# Varying an antibody against a bacterial thioredoxin-like protein

The target is a small bacterial protein domain with a thioredoxin-like fold. The site spans two helices, a short strand and neighbouring loops, mixing hydrophobic side chains with lysines and arginines.

Target sequence: MELKVLGGGCANCHKLEQLCRQVVDELGFQASVELVTDIKEIMKYGIMSTPALVVNGKVAVAGRVPDKARLTSILTSAAAE

Starting antibody Fv: VH: EVQLVQSGAEVKKPGSSVKVSCKASGGTFKNIVVSWVRQAPGQGLEWMGGILPSYGLTNYAQKFQGRVTITADESTSTAYMELSSLRSEDTAVYYCARNSFYDNLGFTSWGQGTLVTVSS VL: NFMLTQPHSVSESPGKTVTISCTRSSGDIEDYAVYWYQQRPGSAPTTVIYRDDKRPSGVPDRFSGSIDSSSNSASLTISGLKTEDEADYYCQSFDPSEDSEVFGGGTKLTVL

Predicted complex (target, then binder):
Amino acid sequence: MELKVLGGGCANCHKLEQLCRQVVDELGFQASVELVTDIKEIMKYGIMSTPALVVNGKVAVAGRVPDKARLTSILTSAAAE
Amino acid sequence: EVQLVQSGAEVKKPGSSVKVSCKASGGTFKNIVVSWVRQAPGQGLEWMGGILPSYGLTNYAQKFQGRVTITADESTSTAYMELSSLRSEDTAVYYCARNSFYDNLGFTSWGQGTLVTVSS
Amino acid sequence: NFMLTQPHSVSESPGKTVTISCTRSSGDIEDYAVYWYQQRPGSAPTTVIYRDDKRPSGVPDRFSGSIDSSSNSASLTISGLKTEDEADYYCQSFDPSEDSEVFGGGTKLTVL
Repeated sequence: MELKVLGGGCANCHKLEQLCRQVVDELGFQASVELVTDIKEIMKYGIMSTPALVVNGKVAVAGRVPDKARLTSILTSAAAE
Repeated sequence: EVQLVQSGAEVKKPGSSVKVSCKASGGTFKNIVVSWVRQAPGQGLEWMGGILPSYGLTNYAQKFQGRVTITADESTSTAYMELSSLRSEDTAVYYCARNSFYDNLGFTSWGQGTLVTVSS
Repeated sequence: NFMLTQPHSVSESPGKTVTISCTRSSGDIEDYAVYWYQQRPGSAPTTVIYRDDKRPSGVPDRFSGSIDSSSNSASLTISGLKTEDEADYYCQSFDPSEDSEVFGGGTKLTVL
């Protein structure tokens, strides 16, 4: 499972990244977590605002930081696919 | 703060092209996204695409892919939207709007709108 | 065919409360930030709610936004209606299937 957090230099972007790493560690998911800060790479996902979460190449969250329970649900669903 | 001023109204024939300008004043294009949104008479808002002017990177709504070209000139702080192969259904007010890339406030500044009328 | 569905029109008397819904056709409403815009006749839109429930500076606190996951919808609520609130209202959110920003169809609010 591949997780990309889109955005950089903002507190919400770091908060989302940290939350992703925490959930992955706590639930034992086999996943990579990458913070994507290059604006040119971010634009390729069609996102006009940050933070966003990309799960296995698809934008799963845009323009907000989900709470831990919601993020856990998103990642659990992606892992079951 | 940043104000957006658009070019004037245009009357076009079917099959031609139109290019609308959007000049930012009181600031620069640094780290902003400029989007184009249209509104046909009596209809709702329709997002057409946007540009990150610092890098010339664009994203277009699929409906307009192949007909719309969005560009920017950083030296004049001006963005442009060109729509080709015009039809009567393209009659609309065309707005430019800015969004700060990182602050997530949505479209915070809008140009005054440019009426484009497509008629035979 | 991703859509944000709004009622075509709503009306209510001054001083009362109105709620305008915005229903997401695919994906979950709570995963993609919802924005609300007010457009008075002859004017460009202005933001009244950003990121689901937040007000920009200068927007009265009688404007509020909410999310309901069970109906997969967002709502704009305007309490203490004033005649100046008569306008068209649009919701907006992201469509990840086409990588695009999408507006709802708009709701005409009449204050009678």

HC and LC mark the antibody's heavy and light chain residues, and numbering runs sequentially along each chain. All structures and binding effects here are computed, not measured. Each round mutates the baseline, the best design so far.

## Round 1: HC Thr58→Gln + HC Phe101→Asn

This variant is predicted to be a weaker binder than the starting design. HC Phe101 packs against target Ile39, Ile42 and Thr50, which the smaller, polar asparagine only grazes. HC position 58 hardly reaches target Met43 either way, so the lost ring is the likelier cause, though it is not tested alone.

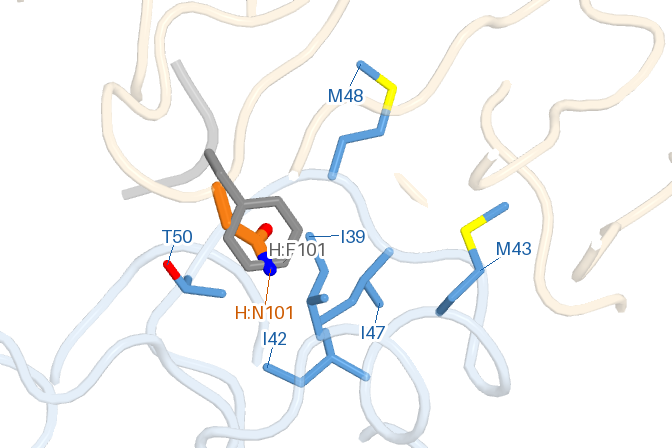
HC Phe101→Asn near target Ile39, Ile42 and Thr50, with the old side chain gray, the new one orange and target residues blue. Only one of the repeated predictions is pictured each time, with dashes for its possible hydrogen bonds; the text counts only contacts that most of the models share.

## Round 2: LC Tyr32→His

The histidine variant is expected to bind less tightly than the baseline. LC Tyr32 rests on target Val59 and Ala60 and hydrogen-bonds to their backbone. Histidine shifts to target Val61 and Ala62, bonding to the latter's backbone. The tyrosine's longer reach seems to suit this strand better.

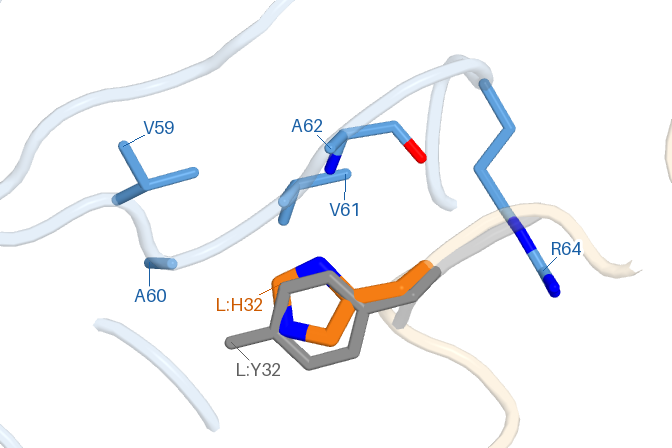
LC Tyr32→His beside target Val59, Ala60, Val61 and Ala62.

## Round 3: HC Leu52→Ile + HC Leu57→Met

Against the baseline, this pair is computed to be about equivalent, and it is not kept. HC Ile52 preserves the contacts with target Ile39 and Met43, while HC Met57 keeps target Lys40 but loses Met43. This patch appears to tolerate modest hydrophobic swaps.

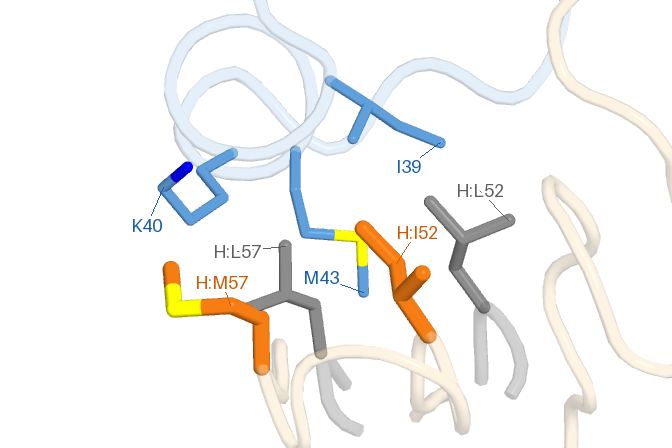
HC Leu52→Ile + HC Leu57→Met with target Ile39, Lys40 and Met43.

## Round 4: LC Asp52→Tyr

The tyrosine form grips the target more tightly in the prediction and becomes the baseline. A salt bridge to target Arg64 gives way to packing against the same residue. Aromatic rings can lie against arginine's flat charged group, which may be worth more than an ion pair competing with water. Several contacts elsewhere also shift.

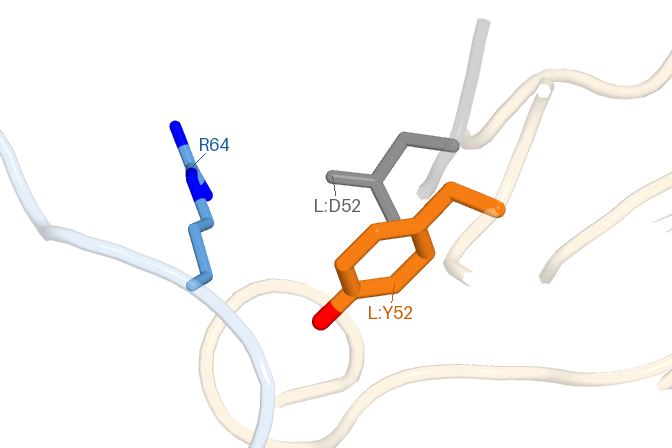
LC Asp52→Tyr next to target Arg64.

## Round 5: HC Phe107→Leu + LC Asp31→Leu

These mutations yield a looser predicted binder. HC Phe107 lies against target Met48, whereas leucine there finds no lasting contact. LC Leu31 keeps a backbone hydrogen bond with target Ala62, but trades a salt bridge to target Arg70 for packing on Arg70 and Ile74. Either loss could be responsible.

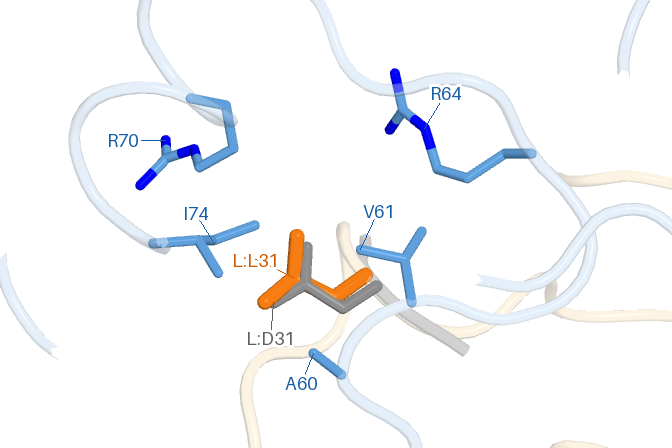
LC Asp31→Leu near target Arg70 and Ile74.

## Round 6: HC Phe107→Leu + LC Glu101→Gly

Modelled binding strength is lower than for the baseline. Both original residues touch target Met48, and LC Glu101 also hydrogen-bonds to its backbone. Neither replacement holds a steady contact. Enclosing this methionine probably matters, although the two effects cannot be separated.

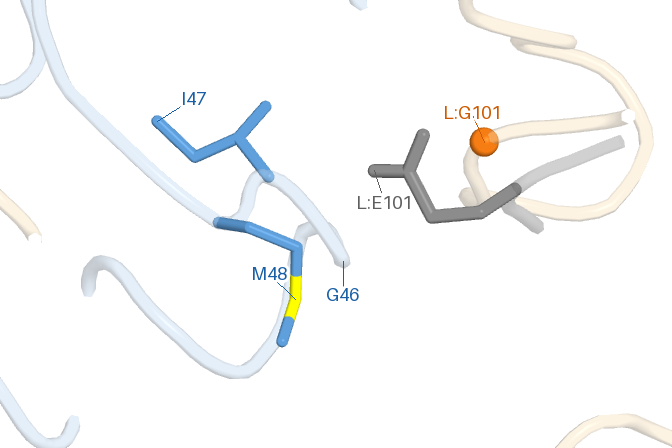
LC Glu101→Gly beside target Gly46, Ile47 and Met48.

## Round 7: LC Tyr52→Arg

As a variant of the baseline, this is a weaker predicted binder. The new arginine still lies against target Arg64, but brings two positive charges together, making repulsion a plausible cause. Of the three residues tried here, tyrosine fares best.

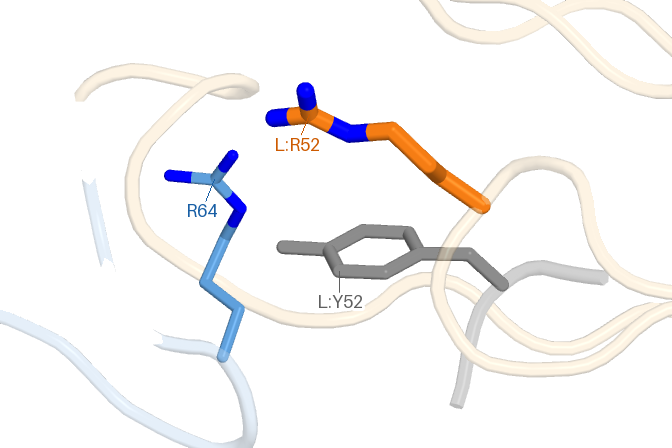
LC Tyr52→Arg next to target Arg64.

## Round 8: HC Asn99→Arg + LC Tyr32→Phe

This variant is expected to bind less tightly than the baseline. HC position 99 exchanges packing on target Met48 for a hydrogen bond to Ser49. LC Phe32, lacking the hydroxyl, loses the bonds to the backbone of target Val59 and Ala60 and slides along the strand. That echoes round 2, though the HC mutation may contribute.

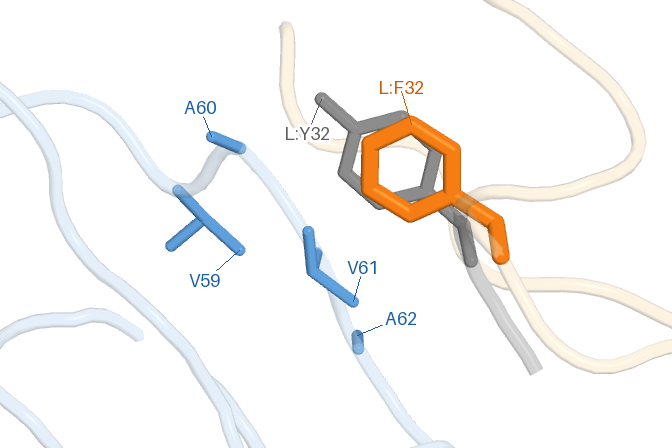
LC Tyr32→Phe along target Val59 to Ala62.

## Round 9: LC Asp28→Glu + LC Ala33→Tyr

Compared with the baseline, the prediction is far worse. LC Asp28 normally pairs with target Arg70, while LC Ala33 sits against target Gly63 and shares a backbone hydrogen bond with Ala62. So close an approach may leave no room for a ring, but the variant cannot be placed reliably on the target, so its contacts cannot confirm this.

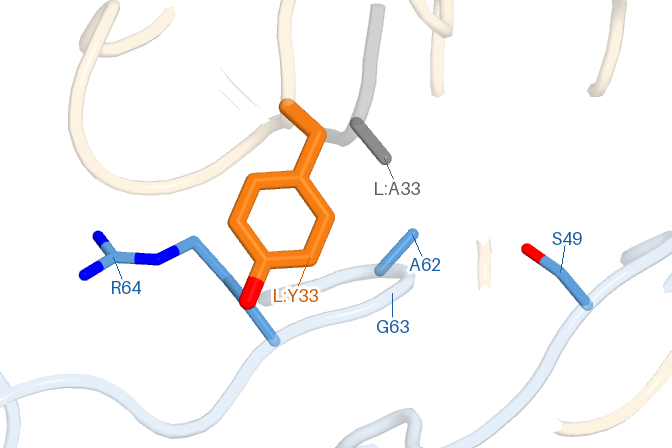
LC Ala33→Tyr with target Ala62, Gly63 and Arg64.

## Round 10: LC Arg51→Thr + LC Phe94→Met

This form is predicted to grip more tightly, and both mutations enter the baseline. LC Arg51 only brushes target Thr50 and Gly63, and threonine brushes just Gly63. LC Met94 keeps the packing on target Ile47 and Val59 but gives up Gly46. These contacts do not readily explain the gain, though removing a positive charge near target Arg64 might help.

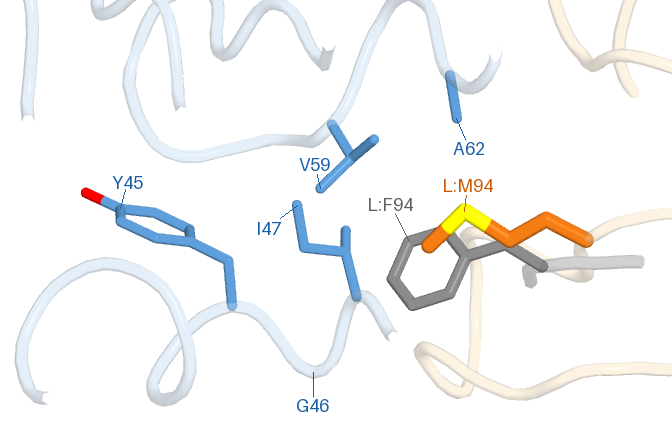
LC Phe94→Met among target Gly46, Ile47 and Val59.

## Round 11: LC Met94→Phe

Restoring phenylalanine yields a looser binder in the model. The ring touches target Gly46 and Ala62 as well as Ile47 and Val59, so wider contact need not mean a better fit. With LC Thr51 held constant, methionine is preferred here, perhaps for its flexibility.

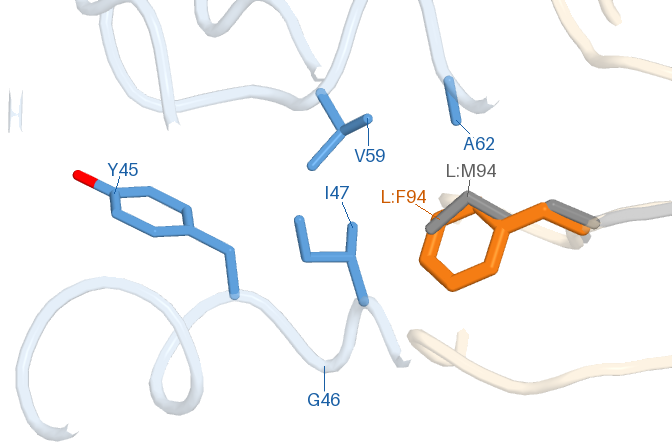
LC Met94→Phe among target Gly46, Ile47, Val59 and Ala62.

## Round 12: HC Asn104→Leu + LC Thr51→Tyr

Predicted binding strength falls far below the baseline. HC Leu104 stays against target Gly63 but cannot make asparagine's hydrogen bond to the target Thr50 backbone. LC Tyr51 reaches target Arg64 and the Val65 backbone, while LC Tyr32 loses part of its hold on the strand. The missing bond, the added bulk or both may be responsible.

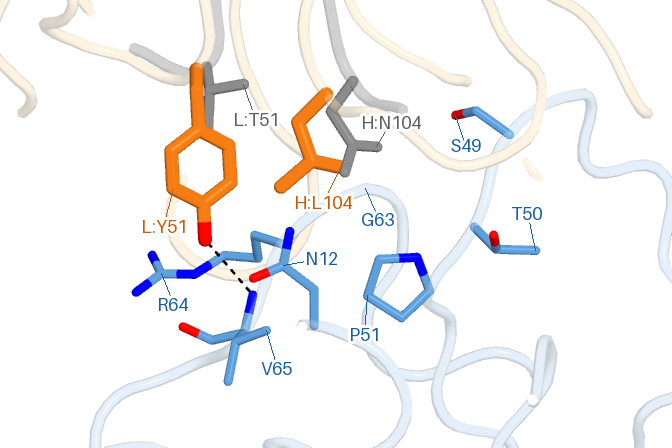
HC Asn104→Leu + LC Thr51→Tyr with target Thr50, Gly63, Arg64 and Val65.

## Round 13: HC Tyr55→Ile + LC Ala33→Trp

This variant is computed to be a far weaker binder. In the baseline, HC Tyr55 touches target Ile39 and LC Ala33 nestles against target Gly63; after mutation, no trustworthy arrangement of the complex emerges. As in round 9, crowding at LC position 33 is a reasonable suspicion, although both rounds include a second mutation.

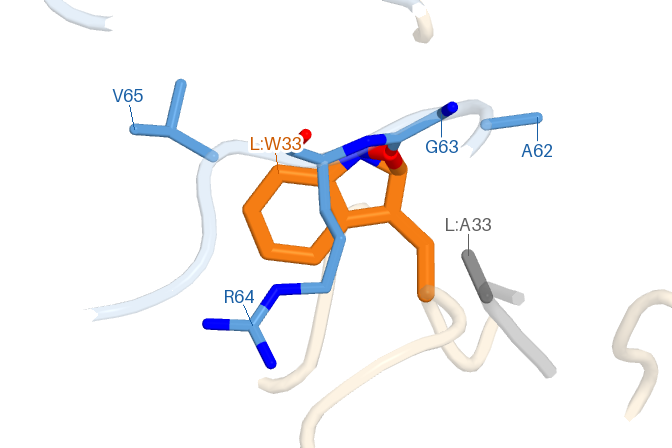
LC Ala33→Trp with target Ala62 to Val65.

## Round 14: LC Met94→Phe + LC Asp99→Lys

The pair is expected to bind more tightly than the baseline and is carried forward. LC Asp99 touches target Tyr45 and Gly46. Lysine keeps the Tyr45 contact and adds a hydrogen bond to the target Lys44 backbone.

LC Phe94 makes the same contacts as in round 11, where it fares worse alone, so the credit goes to the lysine. Its long side chain can donate a hydrogen bond to a backbone carbonyl, which may explain its advantage over aspartate.

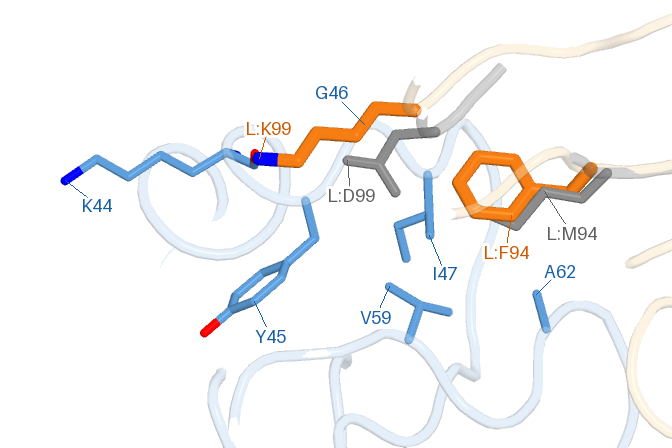
LC Met94→Phe + LC Asp99→Lys with target Lys44, Tyr45, Ile47 and Val59.

## Round 15: HC Asn59→Arg + HC Phe101→Thr

Set against the baseline, this variant is predicted to do worse. HC Thr101 retains a backbone hydrogen bond to target Thr50 but loses the ring's packing across Ile39, Ile42 and Met48 to Thr50. HC Arg59 leans on target Met43, abandoning asparagine's contact with Met48 and its bond to the Gly46 backbone. Both losses could count.

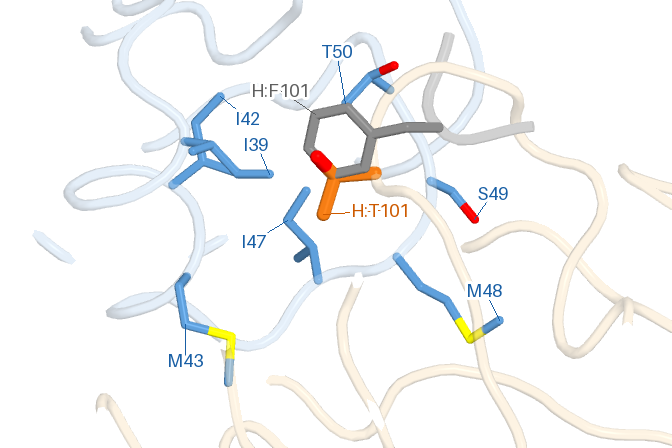
HC Phe101→Thr near target Ile39, Ile42, Met48 and Thr50.

## Round 16: HC Asp103→Val

The valine form grips about as tightly in the model, and the baseline stays. HC Asp103 only skims target Ser49 and Thr50, and valine makes no lasting contact, so this side chain seems to contribute little.

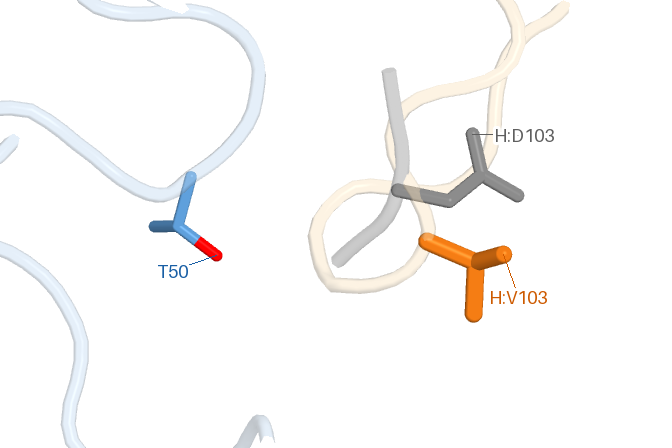
HC Asp103→Val near target Thr50.

## What the target wants from a binder

The best design comes from round 14 and is predicted to bind far better than the start. It carries LC Arg51→Thr + LC Asp52→Tyr + LC Asp99→Lys, with LC position 94 back at phenylalanine.

Final design: VH: EVQLVQSGAEVKKPGSSVKVSCKASGGTFKNIVVSWVRQAPGQGLEWMGGILPSYGLTNYAQKFQGRVTITADESTSTAYMELSSLRSEDTAVYYCARNSFYDNLGFTSWGQGTLVTVSS VL: NFMLTQPHSVSESPGKTVTISCTRSSGDIEDYAVYWYQQRPGSAPTTVIYTYDKRPSGVPDRFSGSIDSSSNSASLTISGLKTEDEADYYCQSFDPSEKSEVFGGGTKLTVL

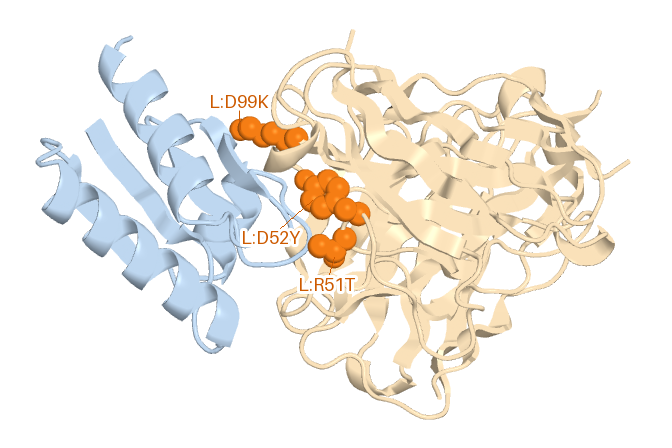
The final complex, with the target pale blue, the antibody pale orange and side chains that differ from the start as orange spheres.

On the heavy chain, the predictions favor a large hydrophobic ring at position 101, covering target Ile39, Ile42 and the Met48 loop. HC Asn59, Asn99 and Asn104 hydrogen-bond to that loop's backbone. Variants that replace these residues, or strip HC Phe107 and LC Glu101 from around target Met48, fare worse, though all this evidence comes from paired mutations.

On the light chain, they favor Tyr32, whose hydroxyl reaches the target strand, and a small residue at 33 against target Gly63. Acidic LC Asp28, Glu30 and Asp31 pair with target Arg70, yet target Arg64 prefers tyrosine at LC 52 to either charge. LC 99 suits a long hydrogen-bond donor, and LC 94 a hydrophobic side chain; methionine wins there alongside LC Asp99 but is untested with Lys99.

The predictions argue against bulk at LC 33, positive charge beside target Arg64, and giving up packing around target Met48.